Reading a nanobody interface on fluorescence recovery protein

The surface this binder covers is made of helices and a neighbouring stretch of loop, where greasy and aromatic side chains lie among charged ones. It belongs to fluorescence recovery protein from Pseudomonadota, and the binder is a nanobody of 118 residues. All structures and binding outcomes here come from computation, and none is measured.

Target sequence: MHDLKWSAAEKKLAHHVFEAALTTELAEIMADFKARAAAITQPQEIWPLQEYLARKQREIDRKYDYRYSQLLFVFGQLIREERVQEAQLAGLSEEKLGYIRRSASL

Starting nanobody: QVQLVESGGGLVQAGGSLRLSCAASGSTSFIYDMGWYRQAPGKERELVAAIERADDSTYYADSVKGRFTISRDNAKNTVYLQMNSLKPEDTAVYYCAAKKFPVPGPYWGQGTQVTVSS

The two are predicted to dock like this:
């Protein structure tokens, strides 16, 4: 997998799909954070909210790894989570799509 | 918020060498490009060299090809610029820059002065 070549077109597609998925997921986290913040009524309730954000940050940092050796696993996970559809990646080679499908099945 | 701190600038005679370092801290997980720009007095800031996180692919401005080498240390989120065969024309403030997801920036350091005397 780390030996696969990425064309300029494939790099552009991967960048776009990765960025769009990350942007959407961060927007969801922001919306959820706003809802949680609006629901607290006591000062001590802010600390669980801080823990929520710290956990989300670690999850995002671990999931979104922009190295070409890791991108096929990243896209597989994003497909499992229904954040990316395989059709969005149609410009990747069939070999890469095959790896992504196997990763999405795990 | 990403913070970039440059070091390694200074005064050097023509033909000499300097090694610049740039350390990134803060929200660094989504950095996908890092690089060096330079700006001489009265001139526009220009890209000198860049390196991609994805595969360590490098870019160099024609004026520095063969003389400058960019590299990075993944474990420390640090990039280096090895500048050899320096010329008076290389005199400038050198700025580290990073691009990150989802808002690319670039995000800038404060700059480090490089002065090459003849």
């Amino acid at each position: 997998m780390h030996d696969l070549k990425w064309s300029a077109a494939e790099k552009k597609l991967a960048h776009h799909v990765f960025e769009a998925a990350l942007t959407t997921e961060l927007a969801e986290i922001m919306a959820d954070f706003k809802a949680r913040a609006a629901a607290i009524t006591q000062p001590q309730e802010i600390w669980p909210l801080q823990e929520y954000l710290a956990r989300k940050q670690r999850e995002i940092d671990r999931k979104y790894d922009y190295r070409y050796s890791q991108l096929l696993f990243v896209f597989g996970q994003l497909i499992r989570e229904e954040r990316v559809q395989e059709a969005q990646l149609a410009g990747l080679s069939e070999e890469k799509l095959g790896y992504i499908r196997r990763s999405a099945s795990l | 918020q990403v913070q970039l701190v440059e070091s390694g600038g200074g005064l050097v005679q023509a033909g000499g060498s300097l090694r610049l370092s740039c350390a990134a801290s803060g929200s660094t997980s989504f950095i996908y490009d890092m690089g060096w720009y330079r700006q001489a007095p009265g001139k526009e800031r220009e890209l000198v060299a860049a390196i991609e996180r994805a595969d360590d692919s490098t870019y160099y401005a024609d004026s520095v090809k063969g003389r400058f080498t960019i590299s990075r240390d993944n474990a420390k989120n640090t990039v280096y610029l090895q500048m050899n065969s320096l010329k008076p024309e290389d005199t400038a403030v050198y700025y580290c820059a990073a691009k990150k997801f989802p808002v690319p920036g670039p995000y800038w350091g404060q700059g480090t002065q490089v002065t090459v005397s003849s």

Numbering runs sequentially along each chain, with no antibody scheme. In the starting model, the binder's CDR1 places Ser29 at target Asp61, Phe30 against target Leu22, Ile60 and Tyr64, and Tyr32 on target His15. From CDR2, Ala54 and Asp55 meet the target's Tyr66, Tyr68 and Lys11. From CDR3, Phe101 and Pro102 lie along the target helix from His15 to Leu26.

Each mutant is made from the baseline, the best design so far, and compared with it.

Q: Would D55G tighten or loosen the grip on the target?

A: Loosen it, the prediction says. The binder's Asp55, in CDR2, forms a salt bridge with target Lys11 and rests against target Tyr68. Glycine has no side chain for either job, which may be why the mutant finds no convincing docked position.

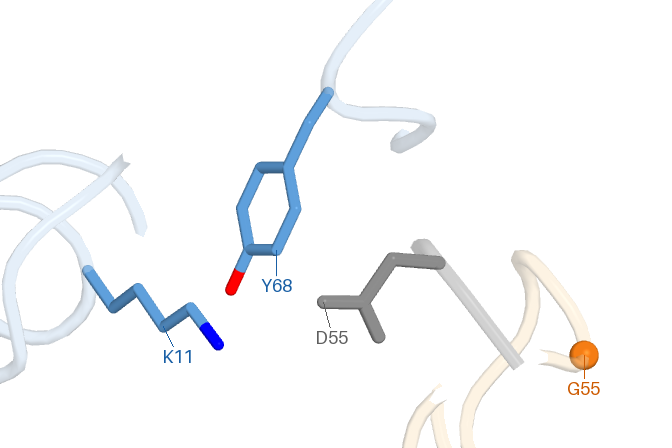
D55G laid onto the earlier pose near target Lys11 and Tyr68, with the old side chain gray, the new residue orange and the target's residues blue. In every panel, a dashed line is a polar contact in that particular model; the text counts only contacts that most of the models share.

Q: Following A54M, how does the binder compare with the baseline?

A: It is predicted to bind worse. Binder Ala54 nestles against target Tyr66 and Tyr68, close enough to share a backbone-to-backbone hydrogen bond with the latter. The mutant cannot be placed reliably, perhaps because methionine's length keeps the backbones apart.

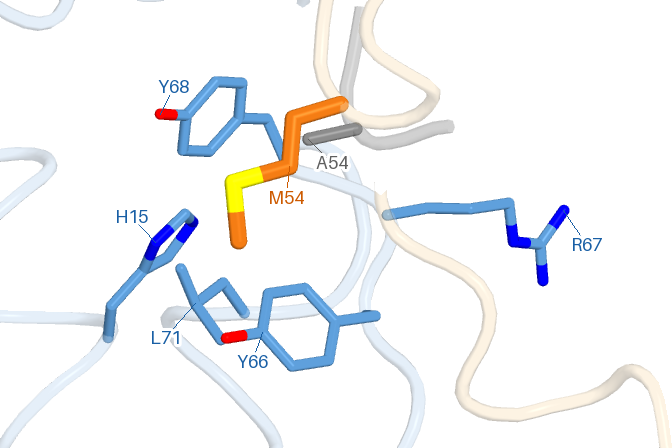
A54M among target His15, Tyr66, Arg67, Tyr68 and Leu71.

Q: Is D33E a gain or a loss for binding?

A: A predicted gain. The edit lengthens an acidic CDR1 side chain by one carbon, but neither version keeps steady contact with the target, so the contacts leave the gain unexplained. Glu33 joins the baseline.

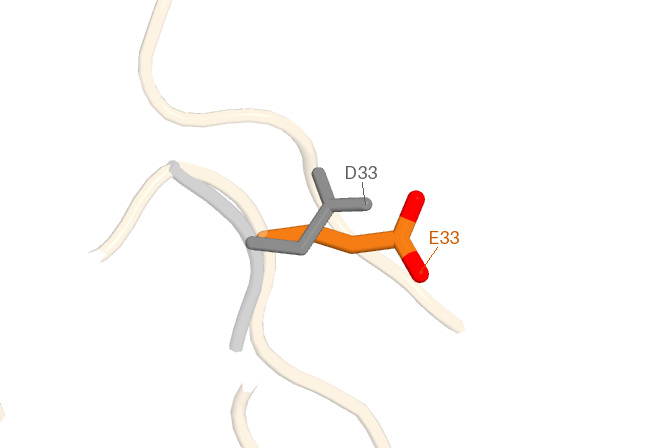
D33E, with no target residue close enough to be drawn.

Q: Does D55E cost us anything in binding?

A: Yes, a great deal of predicted binding is lost, and no dependable pose emerges. Glutamate keeps the charge that binder Asp55 offers target Lys11 but carries it farther out. Charge alone is apparently insufficient, and the fit beside target Tyr68 may need the shorter side chain.

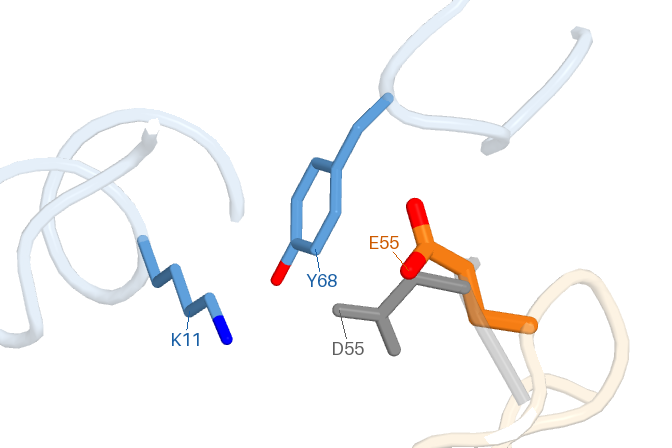
D55E laid onto the earlier pose, beside target Lys11 and Tyr68.

Q: Would F30K+D55N strengthen or weaken the hold?

A: Weaken it greatly, in the model. Lysine puts a charge where the binder's Phe30 covers target Leu22, Ile60 and Tyr64, while asparagine removes the charge that pairs with target Lys11. The mutant has no trustworthy pose, and we cannot divide the blame between the edits.

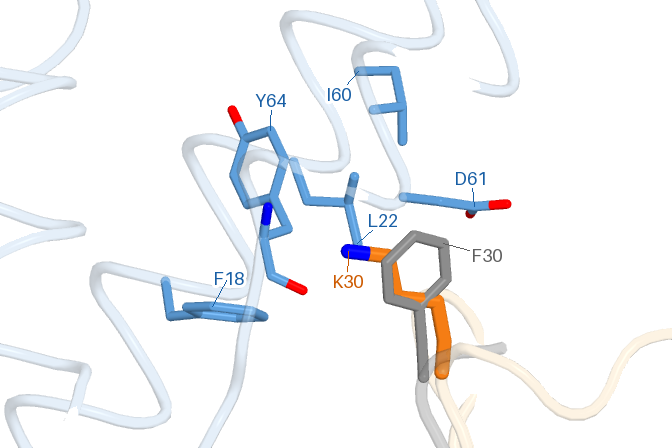
F30K laid onto the earlier pose, near target Leu22, Ile60, Asp61 and Tyr64.

Q: With P102A, how does binding compare with the baseline?

A: It is predicted to be far better. In the baseline, CDR3's Pro102 leans on target Leu26. Alanine gives up that contact and makes a hydrogen bond from its backbone to target Glu19. Proline has no backbone NH to donate, so freeing that group is a plausible source of the gain. Ala102 is carried forward alongside Glu33.

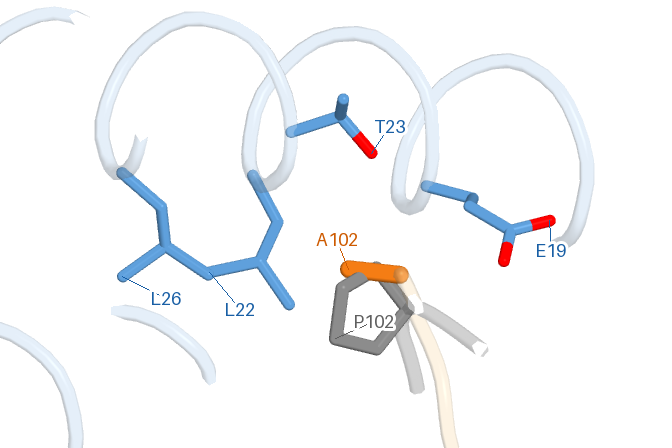
P102A beside target Glu19, Leu22, Thr23 and Leu26.

Q: Would you call F30R a gain or a loss?

A: A loss, by the prediction. The binder's Phe30 now touches target Leu22, Ile60, Asp61 and Tyr64. Arginine keeps Leu22 and Tyr64, adds Phe18 and forms a salt bridge with Asp61, but leaves Ile60, and the binder shifts.

Binder Gln1 and Ser27 gain hydrogen bonds to target Gln57 and Asp61 respectively, binder Ser29 moves its bond to the backbone of Asp61, and binder Ala54 stops packing against target Tyr68. The new polar links seem a poor trade for the original fit.

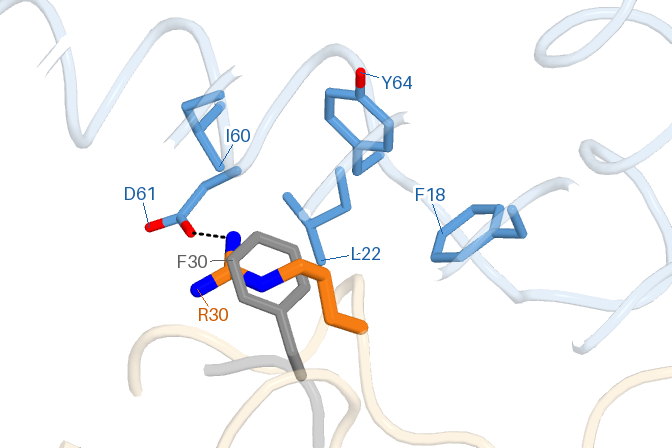
F30R among target Phe18, Leu22, Ile60, Asp61 and Tyr64.

Q: Is there a price for A102L?

A: Yes, computed binding falls. Leucine keeps the backbone hydrogen bond to target Glu19 and adds packing against target Glu19, Leu22 and Thr23, while binder Phe30 loses touch with target Asp61. The extra bulk may nudge the binder out of its preferred seat.

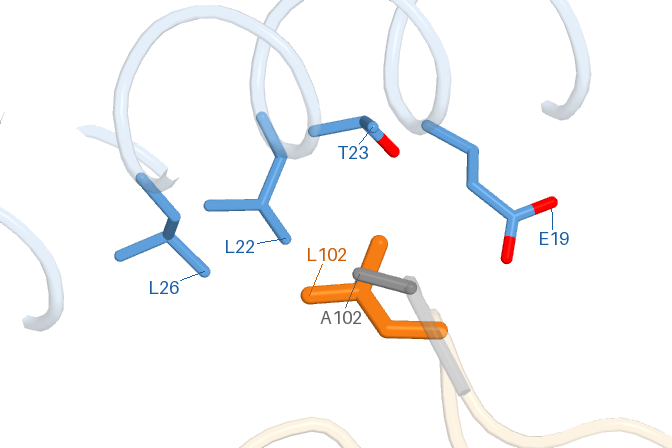
A102L against target Glu19, Leu22, Thr23 and Leu26.

Q: Would F30W tighten or loosen the grip?

A: Loosen it, as modelled. Tryptophan stays on target Leu22 and Ile60 and reaches Leu26, but abandons phenylalanine's contacts with Asp61 and Tyr64. Binder Ser29 picks up packing on target Asp61. The larger ring seems to suit the outline of this patch less well.

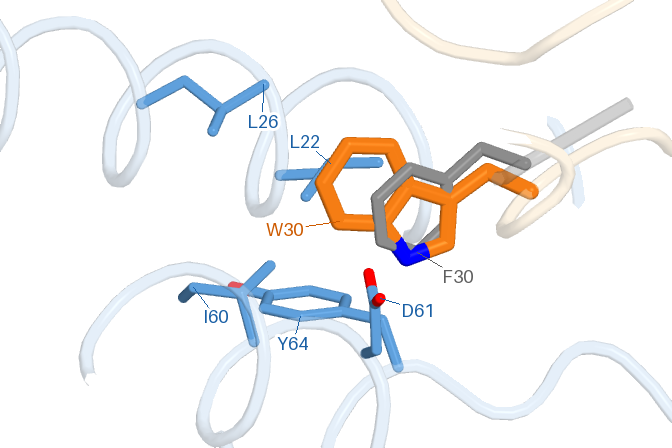
F30W near target Leu22, Leu26, Ile60, Asp61 and Tyr64.

Q: After D55W, where does the binder stand against the baseline?

A: Its expected binding is far worse, with no settled pose. A large neutral ring replaces the binder's small acid between target Lys11 and Tyr68. It cannot form the salt bridge and probably crowds the site too.

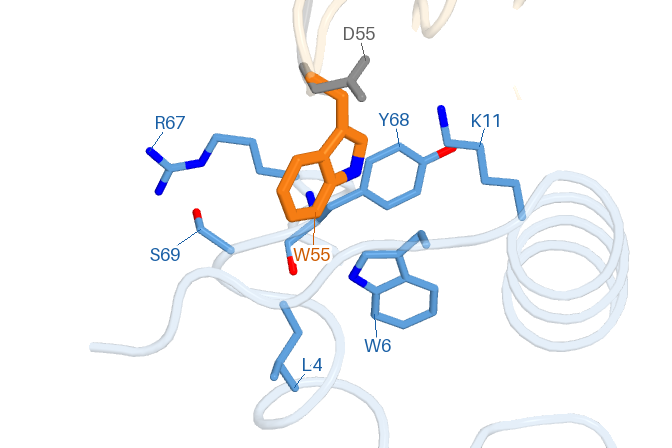
D55W laid onto the earlier pose, near target Trp6, Lys11, Arg67 and Tyr68.

Q: Does F101H count as a gain or a loss?

A: A large predicted loss. CDR3's Phe101 sits among target His15, Phe18, Glu19 and Tyr66. Histidine lets go of His15 and keeps the others, adding a hydrogen bond to Glu19. That bond presumably cannot repay the use of a smaller, more polar ring among aromatic neighbours.

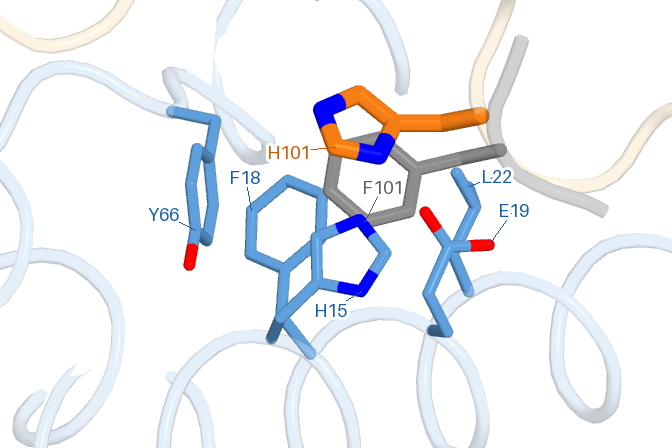
F101H among target His15, Phe18, Glu19 and Tyr66.

Q: Does F30I cost us anything?

A: Yes, predicted binding drops. Of phenylalanine's partners on the target, isoleucine keeps only Leu22. Binder Ser27 gains a hydrogen bond to target Gln57, and binder Ser29 gains packing and a hydrogen bond to the backbone at target Asp61. Isoleucine is greasy enough, but it appears too short to span the patch.

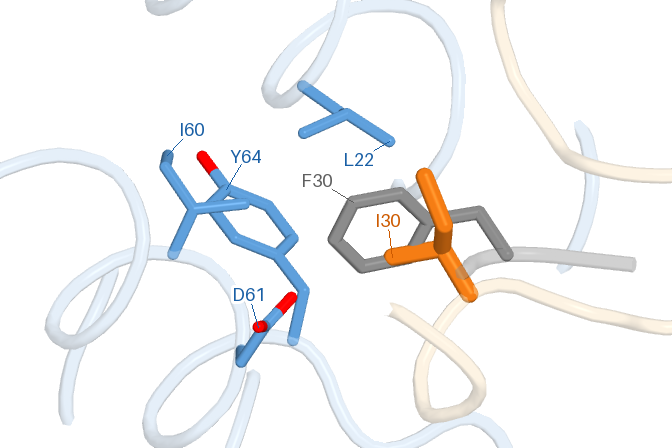
F30I near target Leu22, Ile60, Asp61 and Tyr64.

Q: Would S29H+F30Y firm up or relax the grip?

A: Relax it sharply, according to the model. Binder His29 merely rests on target Asp61, where serine makes a hydrogen bond. Binder Tyr30 bonds to both the side chain and backbone of Asp61 and stays on target Leu22 and Ile60, but loses Tyr64. Either edit, or both, could be responsible.

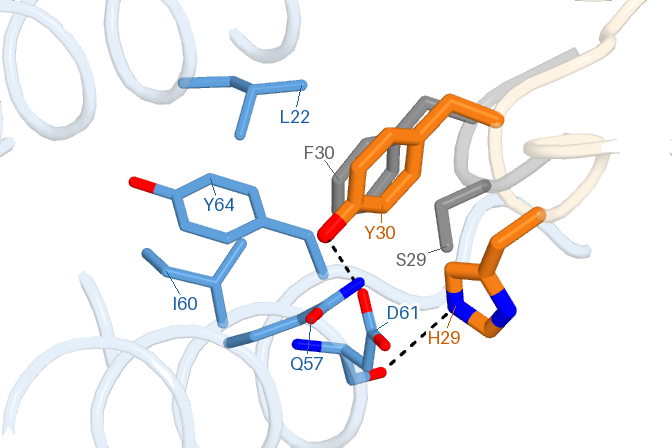
S29H+F30Y near target Leu22, Gln57, Ile60, Asp61 and Tyr64.

Q: Following F101M, how does the binder compare with the baseline?

A: It is computed to bind far worse. Methionine touches the same target residues as phenylalanine: His15, Phe18, Glu19 and Tyr66. Elsewhere, binder Tyr32 gains target Tyr66 and binder Phe30 loses target Asp61. Such small shifts hardly explain the drop. Taken with the histidine mutant, it suggests that the site favors a ring that is both flat and nonpolar.

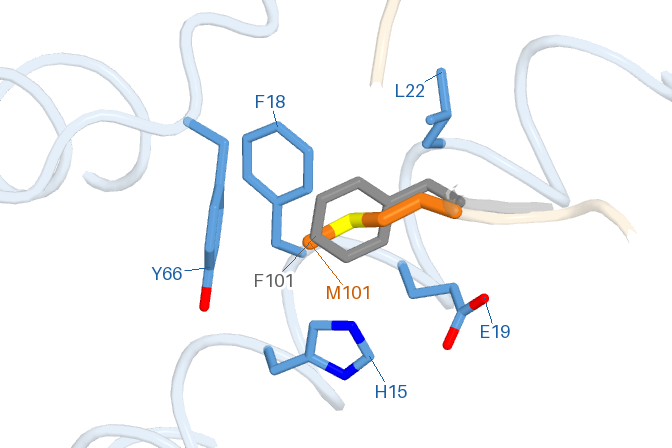
F101M among target His15, Phe18, Glu19 and Tyr66.

Q: In your view, is Y32L a gain or a loss?

A: A heavy loss is predicted, and the mutant's placement becomes uncertain. CDR1's Tyr32 lies against target His15. Leucine lacks its ring, reach and hydroxyl, any of which might help to hold that contact or support the binder's loops.

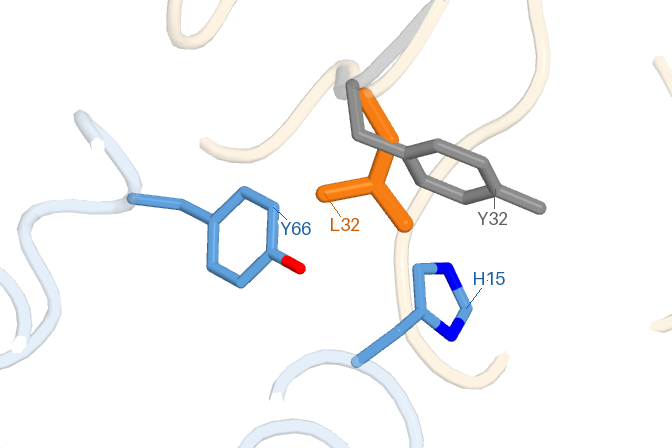
Y32L laid onto the earlier pose, beside target His15 and Tyr66.

Q: Do we give up any binding with R53Y+P106D?

A: No, predicted binding improves. Neither position 53 in CDR2 nor position 106 in CDR3 holds a steady contact with the target, before or after. The pair makes the binder more negative and could alter its loop shapes, but the contacts offer no explanation, and neither edit can be credited alone. Both enter the baseline.

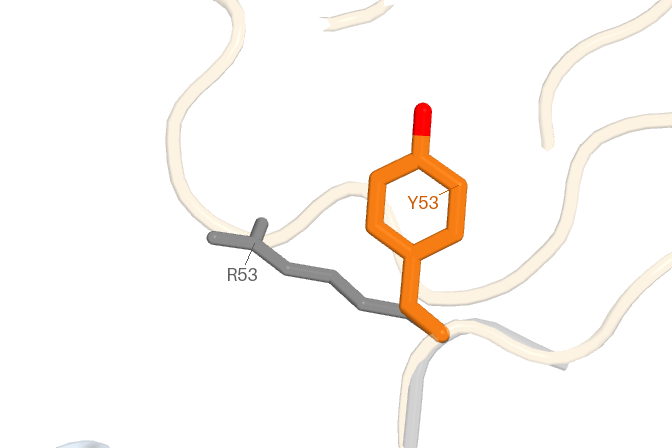
R53Y, with no target residue near enough to be drawn.

Q: Would E52L tighten or loosen the grip?

A: Loosen it severely, the prediction says, leaving no credible pose. CDR2's Glu52 only grazes target Tyr68, so lost contact explains little. Its acidic group may help to organize the loop, or favor the neighbourhood of target Lys11, in a way leucine cannot.

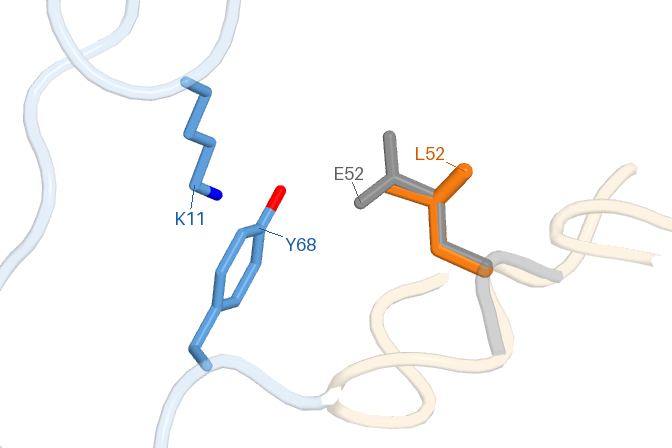
E52L laid onto the earlier pose, near target Lys11 and Tyr68.

The best design overall carries D33E+R53Y+P102A+P106D. It is predicted to bind far better than the start, with moderate confidence in the modelled interface.

Final nanobody: QVQLVESGGGLVQAGGSLRLSCAASGSTSFIYEMGWYRQAPGKERELVAAIEYADDSTYYADSVKGRFTISRDNAKNTVYLQMNSLKPEDTAVYYCAAKKFAVPGDYWGQGTQVTVSS

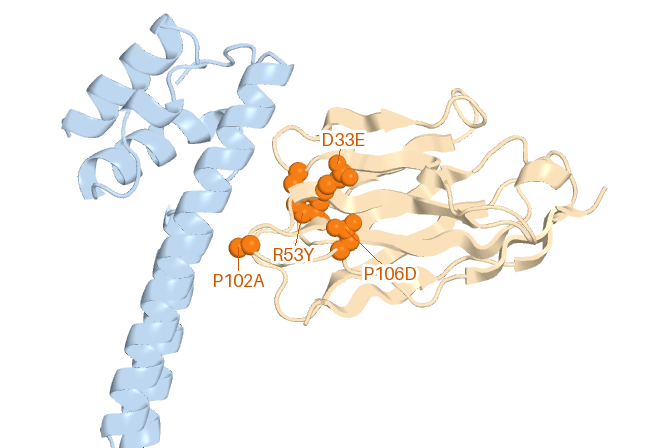
The final complex, with the target pale blue, the binder pale orange and the side chains that differ from the start as orange spheres.

So what does this target want? The predictions favor phenylalanine at two binder positions: 30, across target Leu22, Ile60, Asp61 and Tyr64, and 101, among target His15, Phe18, Glu19 and Tyr66. At binder position 102 they favor a small residue with a free backbone NH for target Glu19, and in the final model this alanine also touches target Leu22.

Around these, they favor keeping the binder's Tyr32 on target His15, its small Ala54 against the backbone of target Tyr68, and its short, acidic Asp55 beside that same tyrosine. The salt bridge to target Lys11 is absent from the final model, so it may be only part of that aspartate's value. Binder Ser29 keeps its bond to target Asp61, though it is never tested alone. Away from steady contact, the binder's Glu52 is worth keeping, as are Glu33 and the pair Tyr53 and Asp106.

The predictions argue against extra bulk at binder positions 54, 55 and 102, proline at 102, leucine at 32 or 52, and trading either phenylalanine's fit for new hydrogen bonds or salt bridges.